# Redesigning a nanobody against a lipocalin-like domain

Our target is a lipocalin-like domain from Olivibacter domesticus: MFETKNIMLKYLQVTALFLVFTSCGKDEIEHQNGYAPSYAELAGKWYTTKIKIGDKFTTNIDSCNLTSYLQFETQGQYADENQCTGLGFIGRFTLDNNIITCTDNRGIVTYKVLHFKDDDAIFYKTNFDGAETEFQIERR

Our starting binder is a nanobody (VHH): QVQLQESGGGLVQAGGSLRLSCAASGNTYDIKVLGWYRQAPGKEREFVAAINSNGRTEYADSVKGRFTISRDNAKNTVYLQMNSLKPEDTAVYYCASNFGDYWGQGTQVTVSS

A model of the two together, with the target as the first chain:
């Protein structure tokens, strides 16, 4: 039971009063705009495995980036530990559909969840200074 | 492989102060965040405060302005200065590393009216 975007073109206006798609069974990928994790599903430490450069994901990144992580906790705590700089940030986050909004002393950083399956995900990050980066990321 | 040992709990009158300490030992090189949680009888354990290795802090709304977390990185020790204590602050206070990788055994704080 899925509607196309055209439809509803929505006028449907984001009136999220109903929810409402084309089936290929129960494939999570058929979510039109990506998967919306719960707080429990998101909880944990997530490590970057690849970064997108141009239109391709690559593992050609500094090794310190491979040990850097994002951490989310069920009560809304958030940490961003950058092993390349040695600087960590902690703060709070909220979830709205597939958008993770993190706030720390730098400002607001958002992560749009583009893919999420078990312990693997793809996040599209918009940093507090507007820089945008897409990552493949793994919970460990 | 990490041990966390709390100290400093006790009985105090409302409006008073206590200072909790938590010393981390063992394989501490991966500890990036040290923090405090608390659990009152019949309640879920709740986040209180956290501090990371470069001094950034986060607090639960219920304690902001009254509690101060600090850290001595050379000693892998975290402190919680609790001022203006209220009876509703009565709980077992737990030290935790990295938001729950390891936990201490807890120290009782009792605030009498």
């Amino acid at each position: 039971m899925f509607e196309t975007k055209n439809i509803m073109l929505k006028y449907l206006q984001v009136t999220a009063l109903f929810l409402v798609f084309t089936s290929c069974g129960k494939d999570e990928i058929e979510h039109q705009n990506g998967y919306a994790p719960s707080y429990a599903e998101l909880a944990g430490k997530w490590y970057t495995t690849k970064i997108k450069i141009g239109d391709k994901f690559t593992t050609n990144i500094d090794s310190c980036n491979l040990t850097s992580y994002l951490q989310f906790e069920t009560q809304g705590q958030y940490a961003d530990e950058n092993q390349c700089t040695g600087l960590g940030f902690i703060g709070r986050f909220t979830l709205d559909n597939n958008i993770i909004t993190c706030t720390d002393n730098r400002g607001i950083v958002t992560y749009k969840v583009l893919h999420f399956k078990d312990d693997d995900a793809i996040f599209y990050k918009t940093n507090f200074d507007g820089a945008e980066t897409e990552f493949q990321i793994e919970r460990r | 492989q990490v041990q966390l040992q709390e100290s400093g709990g006790g009985l105090v009158q409302a409006g008073g102060s206590l200072r909790l300490s938590c010393a981390a030992s063992g394989n501490t090189y991966d500890i990036k965040v040290l923090g405090w949680y608390r659990q009152a009888p019949g309640k879920e354990r709740e986040f209180v405060a956290a501090i990371n290795s470069n001094g950034r802090t986060e607090y639960a709304d219920s304690v902001k302005g009254r509690f101060t977390i600090s850290r001595d990185n050379a000693k892998n020790t975290v402190y919680l200065q609790m001022n203006s204590l209220k009876p509703e602050d009565t709980a077992v206070y737990y030290c935790a590393s990295n938001f729950g990788d390891y936990w201490g055994q807890g120290t009782q704080v009792t605030v009498s009216s």

The site lies mostly on the target's strands, with Q71, E73 and Q77 in one part and the stretch from G86 to R92 in another. The binder's CDR3 reaches the first part and target K45, its CDR2 lies along the second, and its CDR1 meets target E81. Binder framework residues R45 and F47 make backbone hydrogen bonds to target Q75.

All the structures and outcomes here come from computation, and none has been measured. We number residues sequentially along each chain, without an antibody numbering scheme. Every substitution is in the binder, and each design is built on the running best and compared with it.

## 1. N98S

We begin in CDR3, where N98 makes a backbone hydrogen bond to target Q71. Carrying N98S, the binder is predicted to bind less well than the running best.

Serine keeps that bond, and the binder even adds contacts elsewhere, from N54 to the backbone of target G86 and from F99 to target A79. So the contacts don't explain the loss. Perhaps the asparagine side chain helps shape the loop. We keep N98.

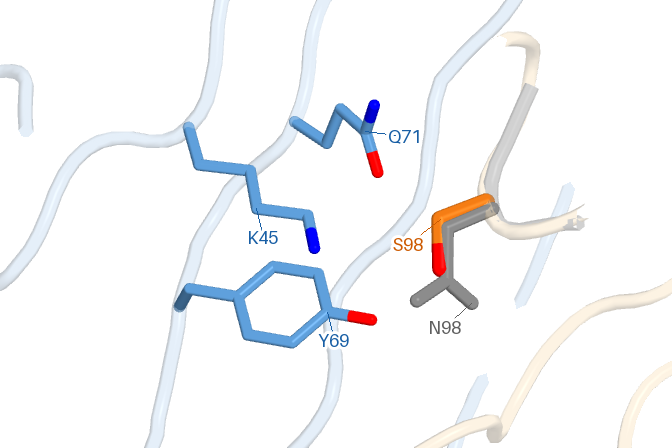
N98S is shown near target K45, Y69 and Q71, with the old side chain gray, the new one orange and the target's residues blue. Only one of the repeated predictions is pictured each time, with dashes for its possible hydrogen bonds; a bond that most other predictions lack is treated as absent in the text.

## 2. N52L and R56Y

In CDR2, N52 hydrogen-bonds to the backbone of target G88, while R56 only grazes G88, F89, I90 and N105. Predicted affinity following N52L and R56Y turns out far lower.

The model cannot place this binder with confidence, so we have no new contacts to read. Leucine's side chain cannot hydrogen-bond, which makes N52L a suspect, but we can't separate it from the tyrosine. Neither is kept.

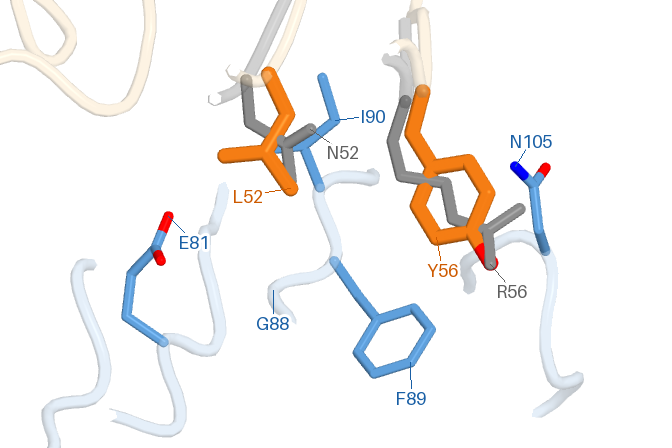
N52L and R56Y are shown with target E81, G88, F89, I90 and N105.

## 3. N54L, E58K and D101W

Binder N54 rests on target L87 and hydrogen-bonds to the G88 backbone. E58 lies against target I90, G91 and R92, and D101 forms a salt bridge with target K45. Together, N54L, E58K and D101W sharply impair predicted binding.

Again no reliable pose emerges. This design removes a hydrogen-bonding side chain, puts positive charge beside an arginine and gives up the salt bridge. Any of these could be responsible, and we drop them all.

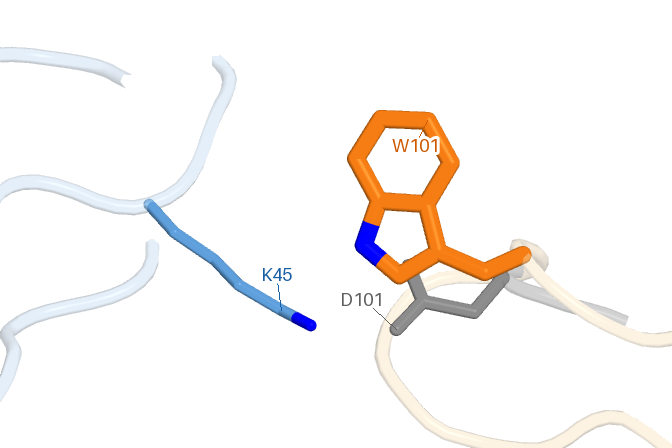
D101W is shown beside target K45, with the variant laid onto the earlier design's pose.

## 4. N98V

Back to N98 and its backbone bond to target Q71, this time with valine. In summary, N98V is a large predicted setback.

The binder's placement becomes uncertain, and here we can blame a single substitution. Serine and valine both have the backbone groups for that bond, yet both fare worse. I infer that asparagine supports a local conformation that serine holds less well and branched, nonpolar valine holds poorly. N98 stays.

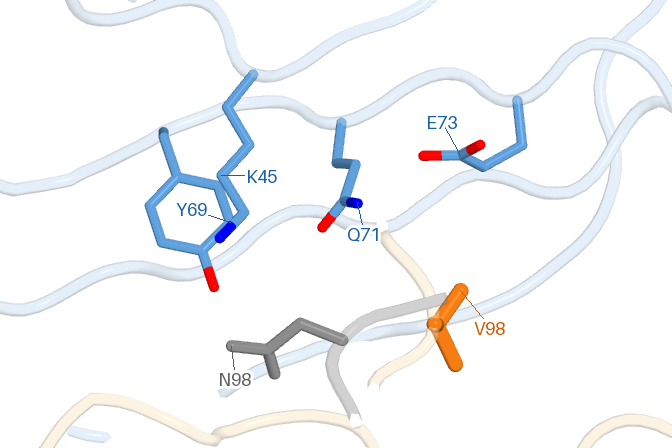
N98V is overlaid on the earlier design's pose, near target K45, Y69, Q71 and E73.

## 5. V33A, N54R and T57I

V33, in CDR1, brushes target E81 and I90, and T57 also brushes I90. N54 meets target L87 and G88. Under V33A, N54R and T57I, predicted affinity moves steeply downward.

We get no trustworthy complex to inspect. Alanine may withdraw useful bulk near I90, or arginine may fit badly beside L87, but the cause remains open. We stay with the starting sequence.

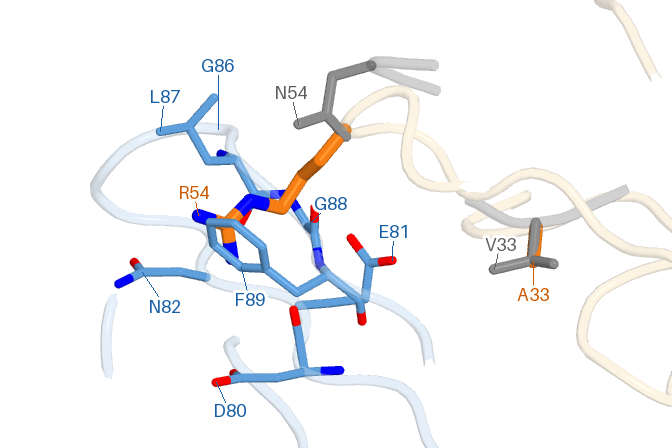
N54R and V33A are laid onto the earlier design's pose, with target residues including E81, G86, L87 and G88.

## 6. V33I and R56N

Both old residues sit at the edge of contact: V33 near target E81 and I90, and R56 near G88, F89, I90 and N105. What happens to predicted binding with V33I and R56N is that it goes up.

I33 now packs against target I90, while N56 skims the same residues the arginine did. Isoleucine's extra carbon plausibly closes a hydrophobic gap, though losing the long, charged arginine may also help. We can't divide the credit, and the pair becomes the running best.

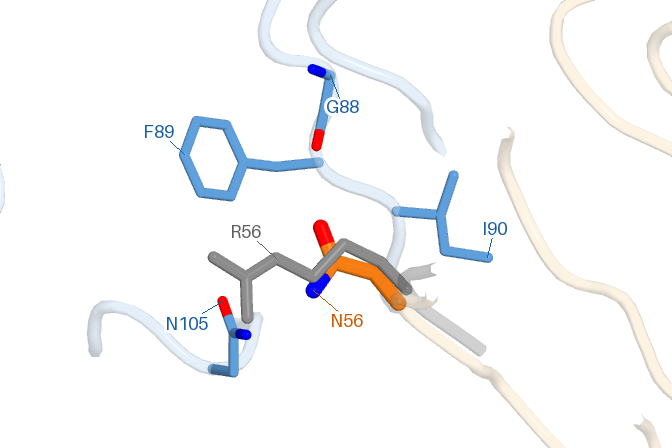
R56N is shown with target G88, F89, I90 and N105.

## 7. K32F

In CDR1, K32 lies against target E81. Carrying K32F, the binder is impaired in predicted binding relative to the running best.

The phenylalanine touches target Y69 as well as E81, and binder E58 and D61 gain salt bridges to target R92. Notice that added contacts need not mean a better design. An acidic neighbor probably prefers lysine's positive charge to an aromatic ring, so we retain K32.

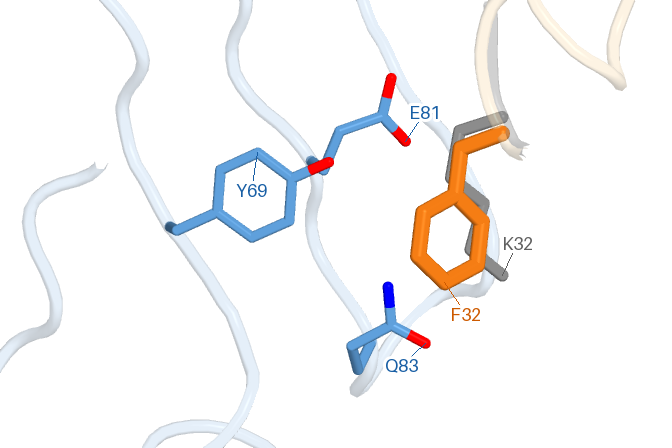
K32F is shown with target Y69, E81 and Q83.

## 8. N54E

In the running best, N54 hydrogen-bonds to the backbone of target G88. Computed affinity following N54E turns out essentially unchanged.

The glutamate gives up that bond and leans on target L87 instead. Either the new packing compensates, or the bond contributes little to begin with. We don't adopt the substitution.

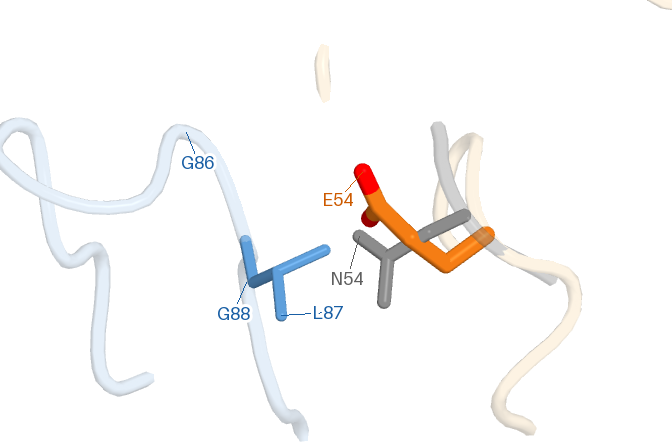
N54E is shown with target G86, L87 and G88.

## 9. F99L

In CDR3, F99 sits against target Q71, E73 and Q77. F99L is worth a look, because it leaves predicted binding about where it is.

Leucine still covers Q71 and E73 but no longer reaches Q77. That suggests the aromatic ring is dispensable, and that a smaller hydrophobic group can rest on the carbon stems of these polar residues. The running best is unchanged.

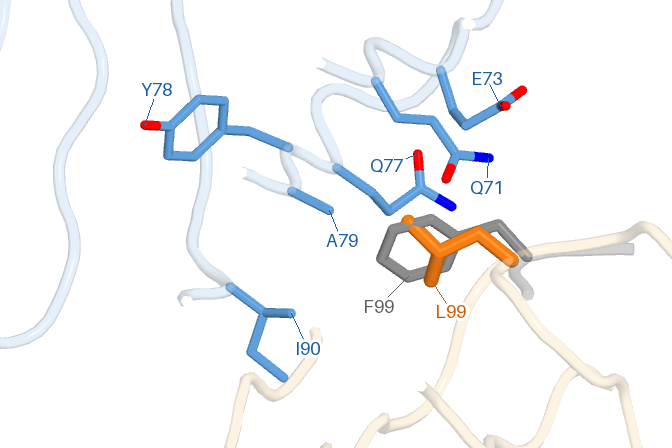
F99L is shown with target residues including Q71, E73 and Q77.

## 10. I33L

Binder I33 packs against target I90, and we exchange it for its isomer. The verdict on I33L is a predicted setback.

Leucine makes only glancing contact with target A79 and I90. Since the two side chains are the same size, shape is the likely explanation: isoleucine branches nearer the backbone and seems to put its bulk where I90 can meet it. We hold on to I33.

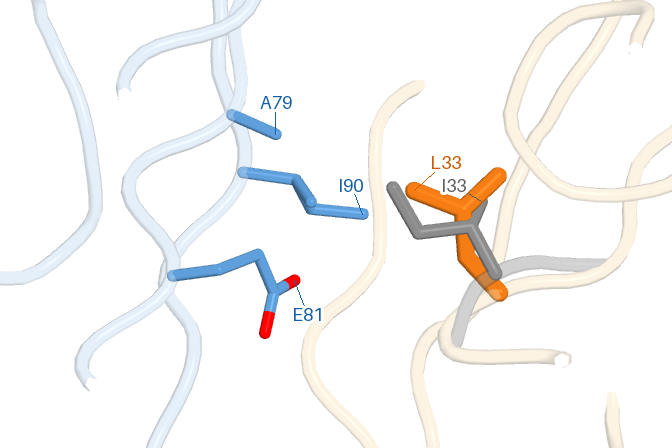
I33L is shown with target A79, E81 and I90.

## 11. N56I and F99L

N56 lightly touches target G88, F89, I90 and N105, and F99 covers Q71, E73 and Q77. Under N56I and F99L, predicted affinity hardly moves.

I56 settles against target F89, and L99 again meets Q71 and E73. Because F99L alone is neutral, the new hydrophobic contact at position 56 appears to buy little. We take neither forward from this design.

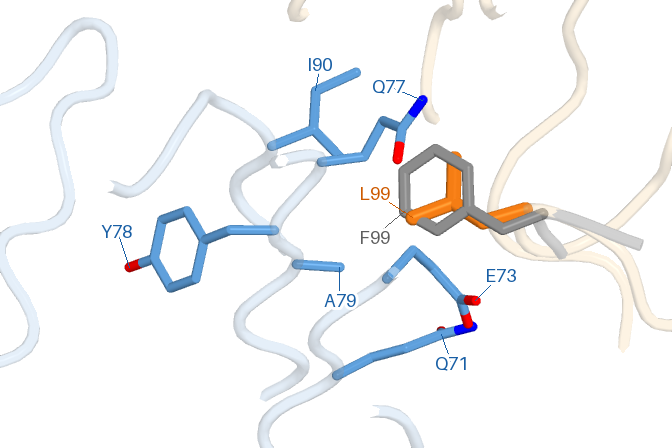
F99L, from the design that also carries N56I, is shown with target residues including Q71, E73 and Q77.

## 12. I33P, T57E and F99Y

I33 rests on target I90, T57 just reaches it, and F99 lies on Q71, E73 and Q77. With I33P, T57E and F99Y, predicted binding goes a long way down.

The model finds no convincing arrangement. Proline could distort CDR1 and lose the I90 packing, but the new charge or the tyrosine hydroxyl could also interfere. We discard the set.

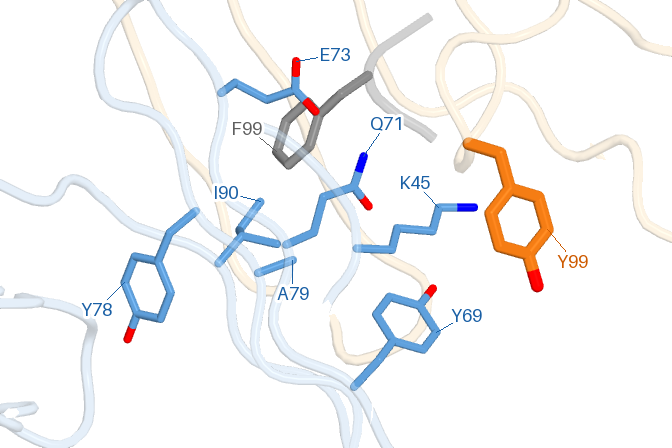
F99Y is placed on the earlier design's pose, among target residues including Q71, E73 and A79.

## 13. E58L

In CDR2, E58 lies across target I90, G91 and R92. Carrying E58L, the binder is improved in predicted binding over the running best.

Leucine keeps those contacts and extends to target Q77. Nearby, binder N52 now packs on target I90, while Y59 makes a backbone hydrogen bond and D61 a salt bridge to target R92.

You might expect an acid to be ideal near an arginine. But I90 and G91 offer a largely nonpolar surface, which leucine can probably cover without the cost of stripping water from a charge. This is our new running best.

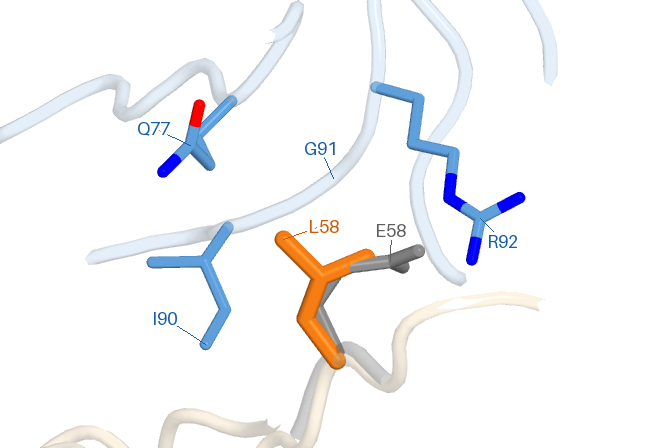
E58L is shown with target Q77, I90, G91 and R92.

## 14. F99I

We return to F99, which contacts target Q71, E73 and Q77. Predicted affinity following F99I turns out much lower.

Isoleucine touches Q71 and E73, just as leucine does, so those contacts don't explain the drop. Elsewhere, binder N52 loses its packing on target I90, and N56 gains a hydrogen bond to the G88 backbone. Branching close to the backbone, which phenylalanine and leucine lack, may strain CDR3 and shift the binder. We reject it.

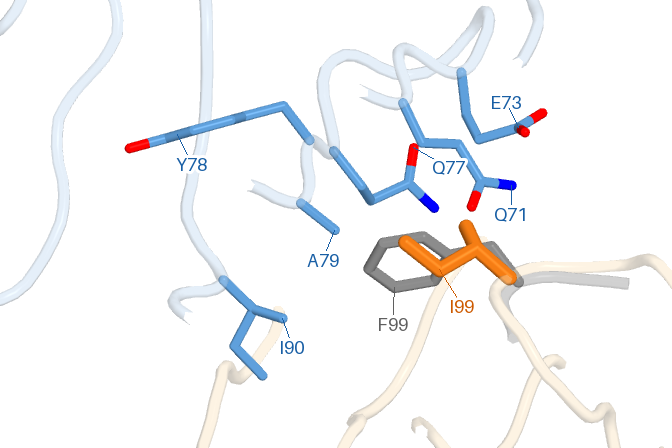
F99I is shown with target residues including Q71, E73, Q77 and I90.

## 15. N56I, T57S and L58Q

N56 skims target G88, F89, I90 and N105, T57 skims I90, and L58 packs on Q77, I90, G91 and R92. Together, N56I, T57S and L58Q impair predicted binding.

I56 packs on target F89, I90 and N105, and S57 remains marginal. Q58 keeps I90 and G91 and hydrogen-bonds to the G91 backbone, but loses Q77 and R92. A polar residue at 58 is the likeliest cost, given what E58L shows, although this design doesn't isolate it. The running best stands.

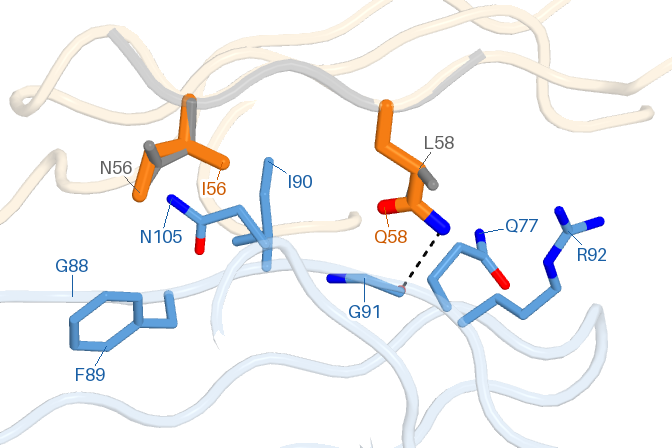
L58Q and N56I are shown with target residues including Q77, F89, I90, G91 and R92.

## 16. S53R, N54Q and F99L

S53 has no consistent contact with the target, N54 hydrogen-bonds to the backbone of target G88, and F99 meets Q71, E73 and Q77. Summing up S53R, N54Q and F99L, we have a predicted improvement.

R53 also makes no lasting contact, Q54 only brushes target G86, L87 and G88, and L99 packs on Q71 and E73. These contacts don't account for the gain. F99L alone is neutral in an earlier background, so CDR2 or the combination may be responsible. We carry all three forward.

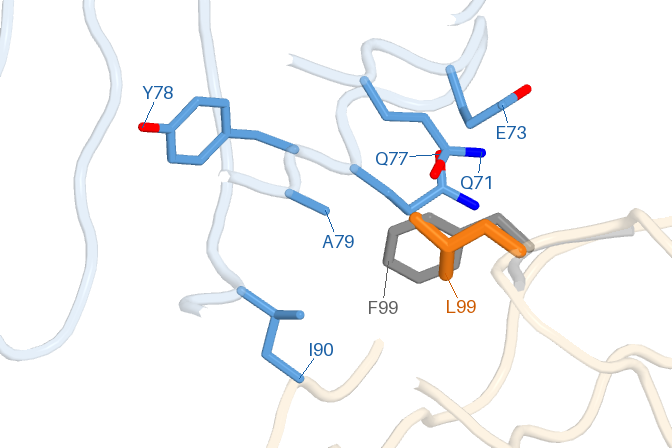
F99L, from the design that also carries S53R and N54Q, is shown with target residues including Q71, E73 and Q77.

## What this target wants

Design 16 is the best overall: QVQLQESGGGLVQAGGSLRLSCAASGNTYDIKILGWYRQAPGKEREFVAAINRQGNTLYADSVKGRFTISRDNAKNTVYLQMNSLKPEDTAVYYCASNLGDYWGQGTQVTVSS

It carries V33I, S53R, N54Q, R56N, E58L and F99L. It is predicted to bind far better than the starting nanobody, with a confidently modelled interface.

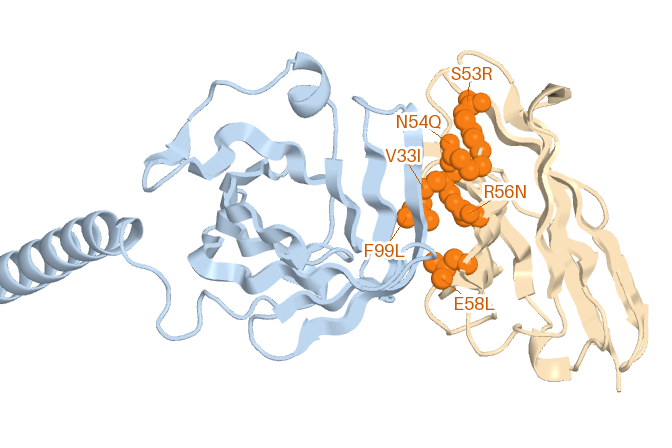
The whole final complex is shown with the target pale blue, the binder pale orange and the side chains that differ from the start as orange spheres.

The predictions favor well-shaped hydrophobic packing around target I90, from isoleucine at binder position 33 and leucine at 58. At 99, they accept phenylalanine or leucine against target Q71 and E73.

Around that packing, they favor keeping binder K32 beside target E81, and N98 with its backbone bond to Q71. The best design also retains N52 bonded to the target G88 backbone and D101 paired with K45, though neither is tested alone. Binder Y37 hydrogen-bonds to target Q77, while backbone bonds link R45 and F47 to Q75, and Y59 to R92. Positions 54 and 56 look more forgiving.

The predictions argue against phenylalanine at 32, leucine at 33, serine or valine at 98, isoleucine at 99, and probably a polar or charged residue at 58. Above all, they favor the side chain whose shape and polarity suit its place, even when another makes more contacts.